Side-chain substitutions in a minibinder against a gamma-glutamylcyclotransferase family protein

The target is a gamma-glutamylcyclotransferase family protein from Chitinibacteraceae, possibly a single domain of it.

Target sequence: MSELVFVYGTLKQGCSNHHWMDKAPCLGSASTVAHYALYTIQYPFLYDGQALYPVEGEVYRVSMAGLHKLDILEAHPDDYCRRQIPVRLSDGAVVQAWTYFHPQPTGVLLERGVFEEVRR

Starting binder, the initial reference: MLTPEERRQRRIRSLREQFAVLDREKAPLQGQLAEYFIRLPVAAEEGRAALKEVYAKRRQILAQMEPLDQRLARLDRQLEAAREGRYVA

A model of the two together, with the target as the first chain:
């Protein structure tokens, strides 16, 4: 019926693609339990081939239709994959959330697992 | 002739000018990515062939942006170093 999605890029609140979330409830900020790498051009690419830092983001509860819309945005399954990973909410709870991964990231590697969108 | 501080300020100005040139070169590609995100839901309604065409276009845009972003990132490092009185090749 509904799924949890962890977003770390332009889908975050206040970012350019947030409207793709269609007012889905936000469970709050979260960080990944495992360590990954973020690369960025205009938007970030999550890469699990390098275990550098935990990645910061937000968790949303989406409908199955909402998840299919995000699959279109994230080019899944054509170019990128998603899988459920453990993420830690701000209250300490660990949940399993769908997260999009990019097996061939492009752009500049970030020094920390925090994406900040450049404002125009 | 120039003092060390004057030489440093001239280098900072030159790096800022190079950054601005690359930023301007990147701007049309950023616009194409914005158009891609607008096109996505329409292409999805048109069908898989249209969606695949749009995904291929995105790959082309990102490939063109990659070298510009690498050069901009290097300029950023050089600017930070110059402002602190250090050299970065």
């Amino acid at each position: 019926m509904s799924e949890l999605v962890f977003v770390y890029g332009t889908l975050k609140q206040g970012c350019s693609n947030h409207h793709w979330m269609d007012k889905a409830p936000c469970l709050g900020s979260a960080s990944t339990v495992a360590h990954y790498a973020l690369y960025t051009i205009q938007y970030p690419f999550l890469y699990d081939g390098q275990a550098l830092y935990p990645v910061e983001g937000e968790v949303y509860r989406v409908s199955m239709a909402g998840l299919h819309k995000l699959d279109i945005l994230e080019a899944h399954p054509d170019d990128y994959c998603r899988r459920q990973i453990p993420v830690r909410l701000s209250d300490g709870a660990v949940v399993q959330a769908w997260t999009y991964f990019h097996p061939q990231p492009t752009g500049v590697l970030l020094e920390r697992g925090v994406f900040e969108e450049v404002r125009r | 002739m120039l003092t060390p501080e004057e030489r440093r300020q001239r280098r900072i100005r030159s790096l800022r000018e190079q950054f601005a040139v690359l930023d301007r070169e990147k701007a049309p590609l950023q616009g194409q990515l914005a158009e891609y995100f607008i096109r996505l839901p329409v292409a999805a309604e048109e069908g898989r062939a249209a969606l695949k065409e749009v995904y291929a276009k995105r790959r082309q845009i990102l490939a063109q942006m990659e070298p510009l972003d690498q050069r901009l990132a290097r300029l950023d490092r050089q600017l930070e170093a110059a402002r602190e009185g250090r050299y970065v090749a």

All structures and effects on binding described here come from computed models of the complex, and none is measured.

The first mutant carries p.Leu40Phe in helix 1 of the binder. On this prediction, the substitution would make binding far weaker. In the reference, Leu40 rests against the target's Trp20 and Leu73, while the mutant cannot be placed on the target with confidence. Phenylalanine is still hydrophobic, so the likely difficulty is shape: a broad, rigid ring may not fit where leucine does.

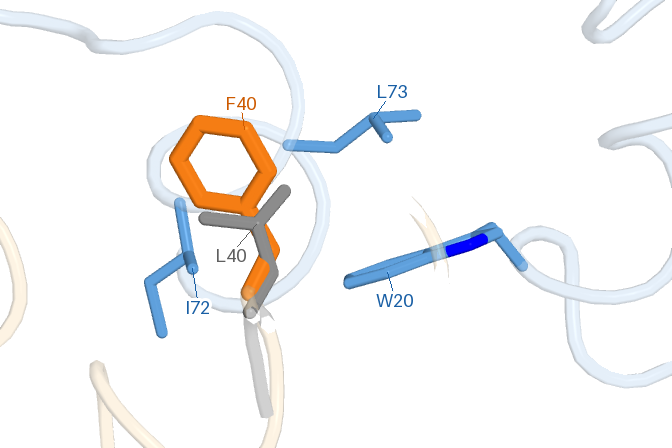
The substitution p.Leu40Phe is laid onto the reference pose near target Trp20, Ile72 and Leu73, with the old side chain gray, the new one orange and target residues blue. Dashes in these pictures mark polar contacts in a single prediction; a bond that most other predictions lack is treated as absent in the text.

One turn along helix 1, p.Ala44Thr yields a far looser predicted binder. Ala44 sits against the target's Ile72, and with threonine the model finds no reliable binding arrangement. Threonine branches close to the backbone, adds a hydroxyl and suits a helix less well than alanine. Any of these could disturb a close nonpolar contact.

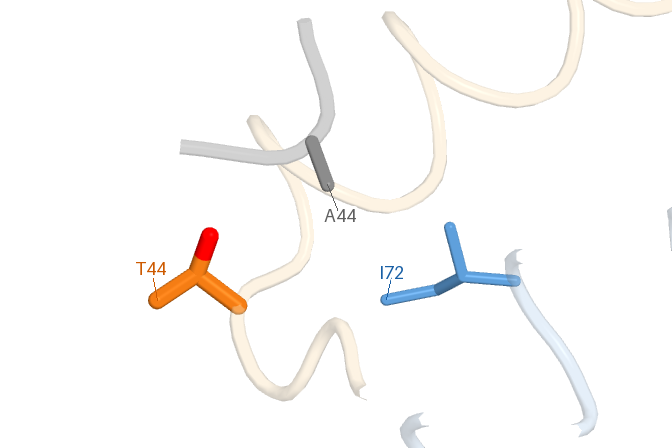
The substitution p.Ala44Thr is laid onto the reference pose beside target Ile72.

Upon p.Gln30Glu in helix 1, with p.Leu51Ile and p.Glu66Asp in helix 2, the complex is predicted to form far less readily. The binder's Gln30 and Leu51 only graze the target's Gln42 and Ile72, respectively, whereas its Glu66 hydrogen-bonds to target Thr106 and the backbone of Gly107. The shorter aspartate may not reach that loop, but the mutant's position is uncertain and the three effects cannot be separated.

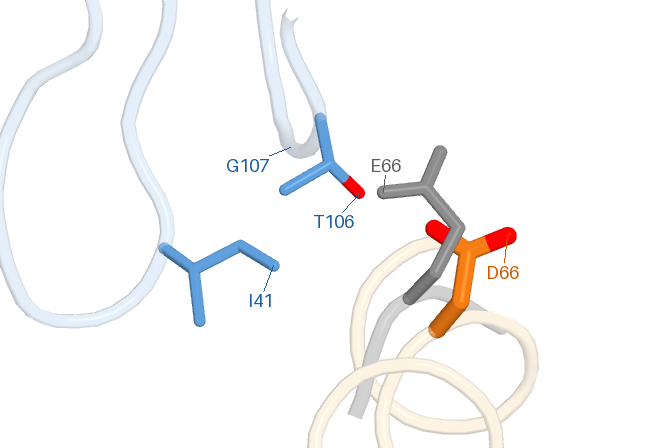
The substitution p.Glu66Asp is laid onto the reference pose near target Ile41, Thr106 and Gly107.

Next comes p.Gln70Ile in helix 2, which on this prediction would make binding stronger. Gln70 hydrogen-bonds to the backbone of the target's Gly107; isoleucine gives this up and just brushes target Val108. Elsewhere, binder Lys26 gains a hydrogen bond to target Gln42, binder Met65 settles against that same residue, and binder Leu40 reaches target Ile72, although binder Glu66 loses its bond to Thr106. The benefit may therefore come from a resettling of the whole binder more than from the isoleucine's own contact. This mutant becomes the reference.

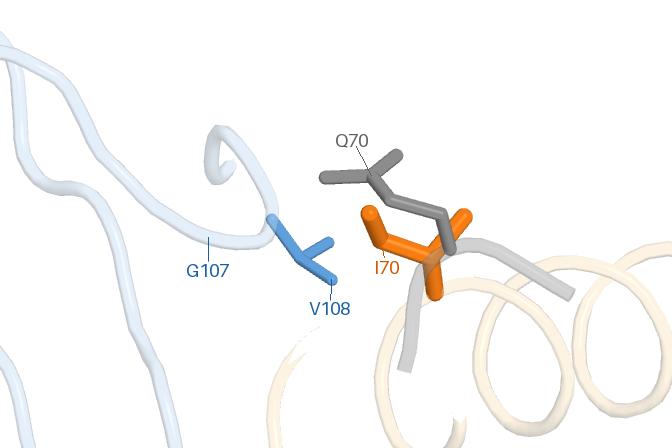
The substitution p.Gln70Ile is shown with target Gly107 and Val108.

Applied to this binder, p.Gly31Ala in helix 1 yields looser predicted binding. Neither residue makes a lasting contact with the target. Binder Met65 leaves target Gln42, while binder Glu66 comes to lie against target Thr106. Alanine usually stabilizes a helix relative to glycine, and these distant shifts do not clearly explain the loss.

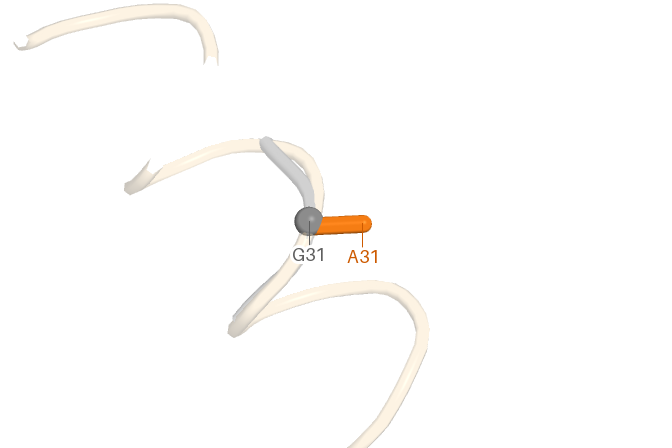
The substitution p.Gly31Ala is shown, with no target residue near enough to draw.

Upon p.Arg16Gln and p.Phe19Leu in helix 1, with p.Ala49Gly in helix 2, the complex is expected to form far less readily. None of these positions holds the target before or after. Yet the binder's Arg48 loses its salt bridge to target Asp78, its Phe37 leaves Asn17 and its Met65 leaves Gln42. New contacts from binder Glu66 and Asp69, to target Thr106 and Ile41, apparently do not compensate. An indirect effect on how the helices sit is plausible.

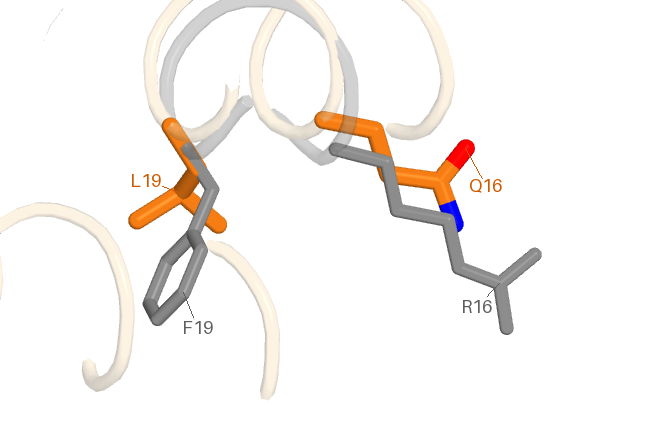
The substitutions p.Phe19Leu and p.Arg16Gln are shown, with no target residue near enough to draw.

Another mutant combines p.Lys26Ala, p.Gly31Ala and p.Ala49Gly. On this prediction, they would make binding weaker. Alanine at position 26, in helix 1, cannot make the lysine's hydrogen bond to target Gln42, and the other two positions remain out of contact. Since p.Gly31Ala is unfavorable by itself, we cannot tell what the lost bond costs.

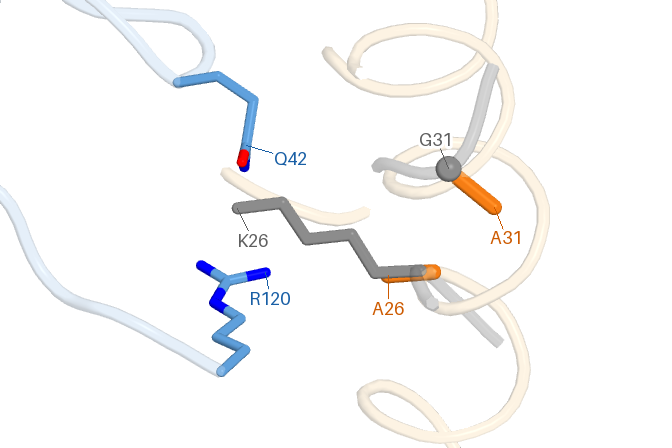
The substitutions p.Lys26Ala and p.Gly31Ala are shown with target Gln42 and Arg120.

Applied alone, p.Ala49Gly yields a binder predicted to be about equivalent to the reference. Neither alanine nor glycine engages the target here. This suggests that the losses in the two preceding mutants arise mainly from their other substitutions. The reference is unchanged.

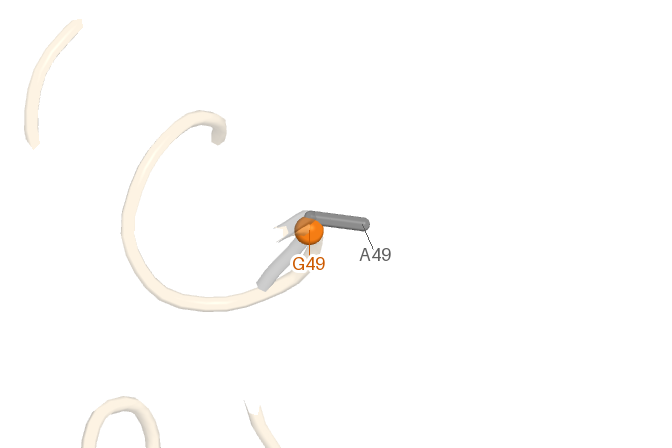
The substitution p.Ala49Gly is shown, with no target residue near enough to draw.

Upon p.Ala49Gly, p.Leu72Met and p.Glu80Arg, all in helix 2, the complex is predicted to form more readily. Binder positions 49 and 72 stay clear of the target. At position 80, a glutamate with no regular partner becomes an arginine that forms a salt bridge with the target's Glu111. Placing a positive charge opposite an acidic residue is the most evident explanation, although a contribution from the methionine cannot be excluded. All three substitutions enter the reference.

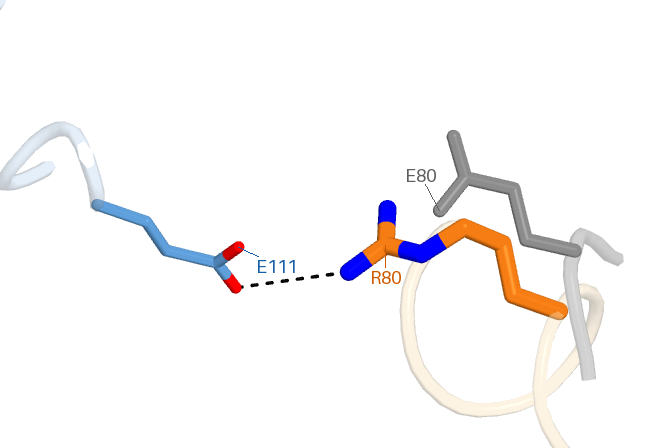
The substitution p.Glu80Arg is shown with target Glu111.

Now consider p.Leu62Trp, p.Glu66Tyr and p.Asp69Met, on successive turns of helix 2. On this prediction, they would make binding far weaker. Binder Leu62 nestles against target Ile41, Tyr43 and Phe45, and tryptophan no longer touches Phe45. Binder Glu66 and Asp69 hydrogen-bond to the backbone of target Gly107 and Gln42, respectively. Their replacements lose those bonds and instead lean on target Ile41, with the tyrosine also on Thr106 and the methionine on Gln42. Binder Ile70 gains contact with Ile41 too, but Lys26, Gln30 and Leu33 of helix 1 all lose their hold on target Gln42. Together, the bulkier side chains appear to trade a fitted, partly polar surface for a poorer match.

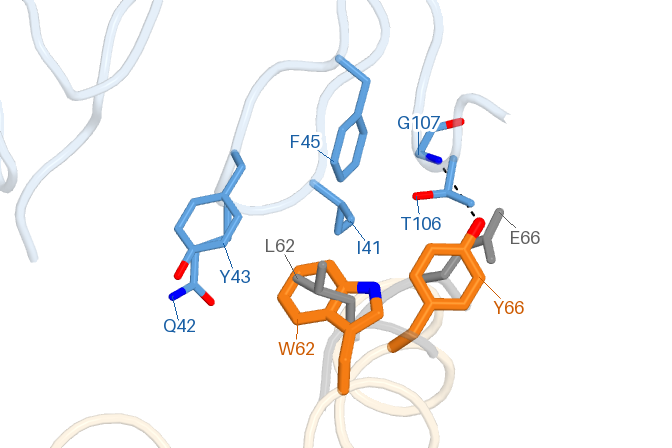
The substitutions p.Leu62Trp and p.Glu66Tyr are shown with target Ile41, Gln42, Tyr43, Phe45, Thr106 and Gly107.

The combination of p.Leu40Met, p.Arg58Ile and p.Leu62Ile yields a far looser predicted binder, with no dependable placement on the target. In the reference, Arg58 of helix 2 hydrogen-bonds to target Tyr43 and Tyr80 and lies along the latter, and an isoleucine side chain cannot supply such bonds. The other substitutions preserve hydrophobicity but alter the shapes that meet target Trp20 and Leu73 (position 40) and Ile41, Tyr43 and Phe45 (position 62). Any of the three could contribute.

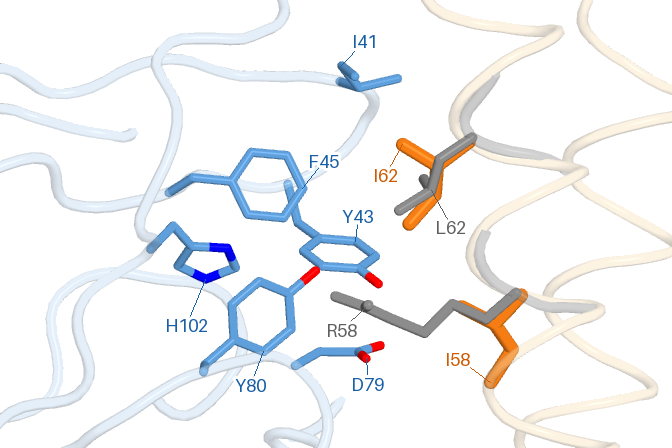
The substitutions p.Arg58Ile and p.Leu62Ile are laid onto the reference pose near target Ile41, Tyr43, Phe45, Asp79, Tyr80 and His102.

Upon p.Arg58Tyr alone, the complex is expected to form far less readily, and its geometry becomes uncertain. Tyrosine can hydrogen-bond, but it lacks the flexibility and charge with which arginine fits beside the target's tyrosines and acidic Asp79. Isoleucine also lacks these features, so both mutants are consistent with a preference for a long, basic side chain.

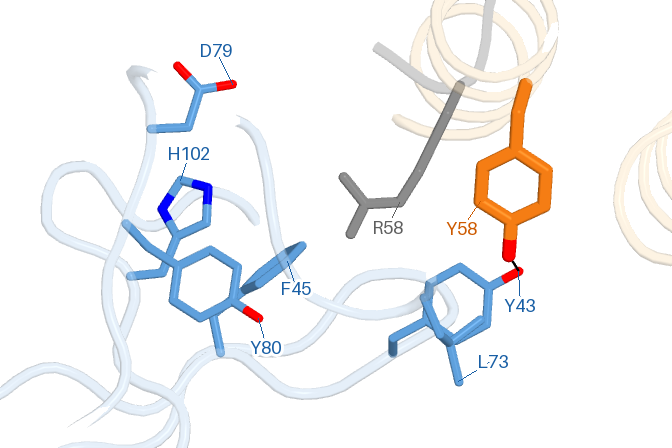
The substitution p.Arg58Tyr is shown with target Tyr43, Phe45, Leu73, Asp79, Tyr80 and His102.

Take next p.Leu40Thr, p.Tyr55Leu and p.Glu66Ile. On this prediction, they would make binding far weaker. No trustworthy complex emerges, so we reason from the reference, where Tyr55 of helix 2 hydrogen-bonds to the backbone of target Ile72 and rests on Ala75 and Asp78. Leucine has no hydroxyl for that bond, isoleucine at 66 cannot keep the one to target Gly107, and threonine at 40 offers less nonpolar surface to target Trp20 and Leu73. Their individual costs are unknown.

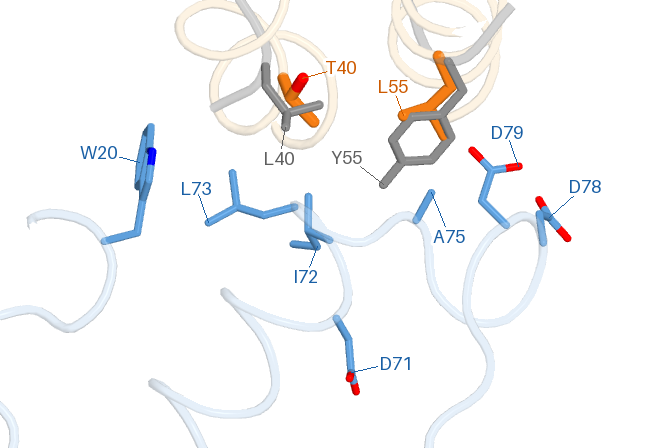
The substitutions p.Tyr55Leu and p.Leu40Thr are shown with target Trp20, Asp71, Ile72, Leu73, Ala75, Asp78 and Asp79.

Applied together, p.Leu40Val, p.Arg48Lys and p.Glu66Gln yield a far looser predicted binder. The shorter valine touches target Ile72 instead of Trp20 and Leu73. Lysine at 48, in helix 2, keeps the charge but loses the salt bridge to target Asp78. Glutamine at 66 retains the bond to the backbone of target Gly107, while shifting from Ile41 and Gly107 to rest on Thr106. Binder Asp69 gains contact with target Ile41, but binder Lys26, Gln30 and Met65 all release target Gln42. Substitutions that look conservative can, in combination, rearrange much of an interface.

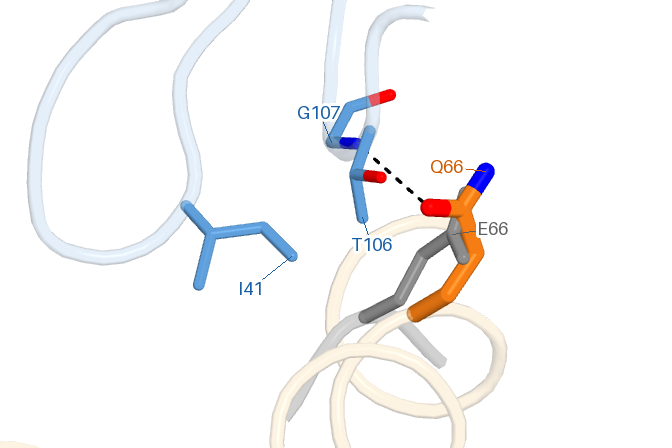
The substitution p.Glu66Gln is shown with target Ile41, Thr106 and Gly107.

Upon p.Arg77Glu in helix 2, the complex is predicted to form far less readily. Arg77 makes only glancing contact with the target's Glu111, and glutamate makes none that persists. Farther away, binder Leu33 and Phe37 lose target Tyr43 and binder Arg48 loses Asp78, while binder Asp69 gains Ile41. Repulsion from Glu111 may displace the binder, which would agree with the gain seen when binder position 80 goes from acidic to basic.

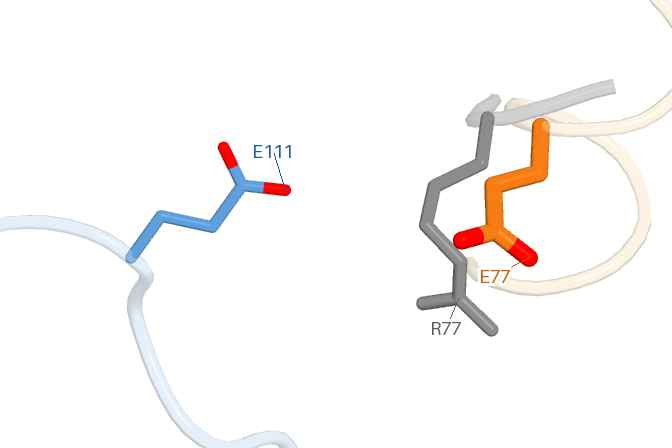
The substitution p.Arg77Glu is shown with target Glu111.

A further mutant carries p.Leu40Glu, p.Met65Gln and p.Ala73Arg. On this prediction, they would make binding far weaker, and the model cannot settle on a credible complex. Each makes a nonpolar contact residue polar or charged: binder Leu40 against target Trp20 and Leu73, binder Met65 against Ile41 and Gln42, and binder Ala73 against Val108. Burying a charge is costly and arginine may crowd the valine, but no one substitution can be singled out.

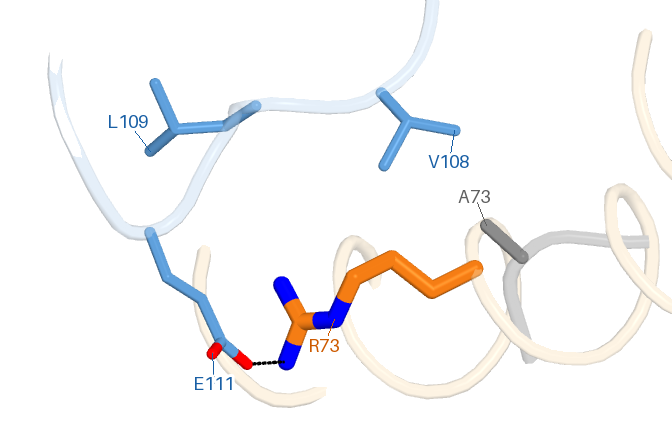
The substitution p.Ala73Arg is shown with target Val108, Leu109 and Glu111.

The best design overall carries p.Ala49Gly, p.Gln70Ile, p.Leu72Met and p.Glu80Arg. It is predicted to bind far better than the starting binder, through a confidently modelled interface.

Final sequence: MLTPEERRQRRIRSLREQFAVLDREKAPLQGQLAEYFIRLPVAAEEGRGALKEVYAKRRQILAQMEPLDIRMARLDRQLRAAREGRYVA

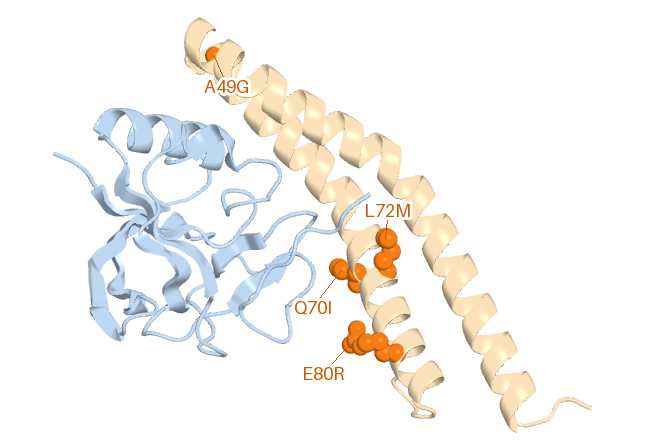
The whole final complex is shown with the target pale blue, the binder pale orange and the side chains that differ from the start as orange spheres.

For this target, the predictions favor a closely fitted nonpolar face on binder helix 1. Leu33 and Phe37 cover target Tyr43, Leu40 and Pro41 meet target Trp20, and a small Ala44 accommodates target Ile72. Leucine at 40 fares better than every alternative, though only phenylalanine is tested alone. On helix 2, the favored designs keep Leu62 and Met65 against target Ile41, with Ala73 and Ile70 near target Val108.

Around this packing, the predictions favor hydrogen-bonding side chains: binder Tyr55, Glu66 and Asp69 for the target backbone, Arg58 for target Tyr43 and Tyr80, and Lys26 and Gln30 for target Gln42. They also favor arginines facing acidic loops, with binder Arg48 at target Asp78, Arg59 at Asp79, and Arg77 and Arg80 near Glu111. Many of these preferences rest on combined substitutions or modelled contacts alone. The clearest things to avoid are extra bulk at binder positions 31, 40 and 44, tyrosine in place of Arg58, and negative charge at position 77, close to the target's Glu111.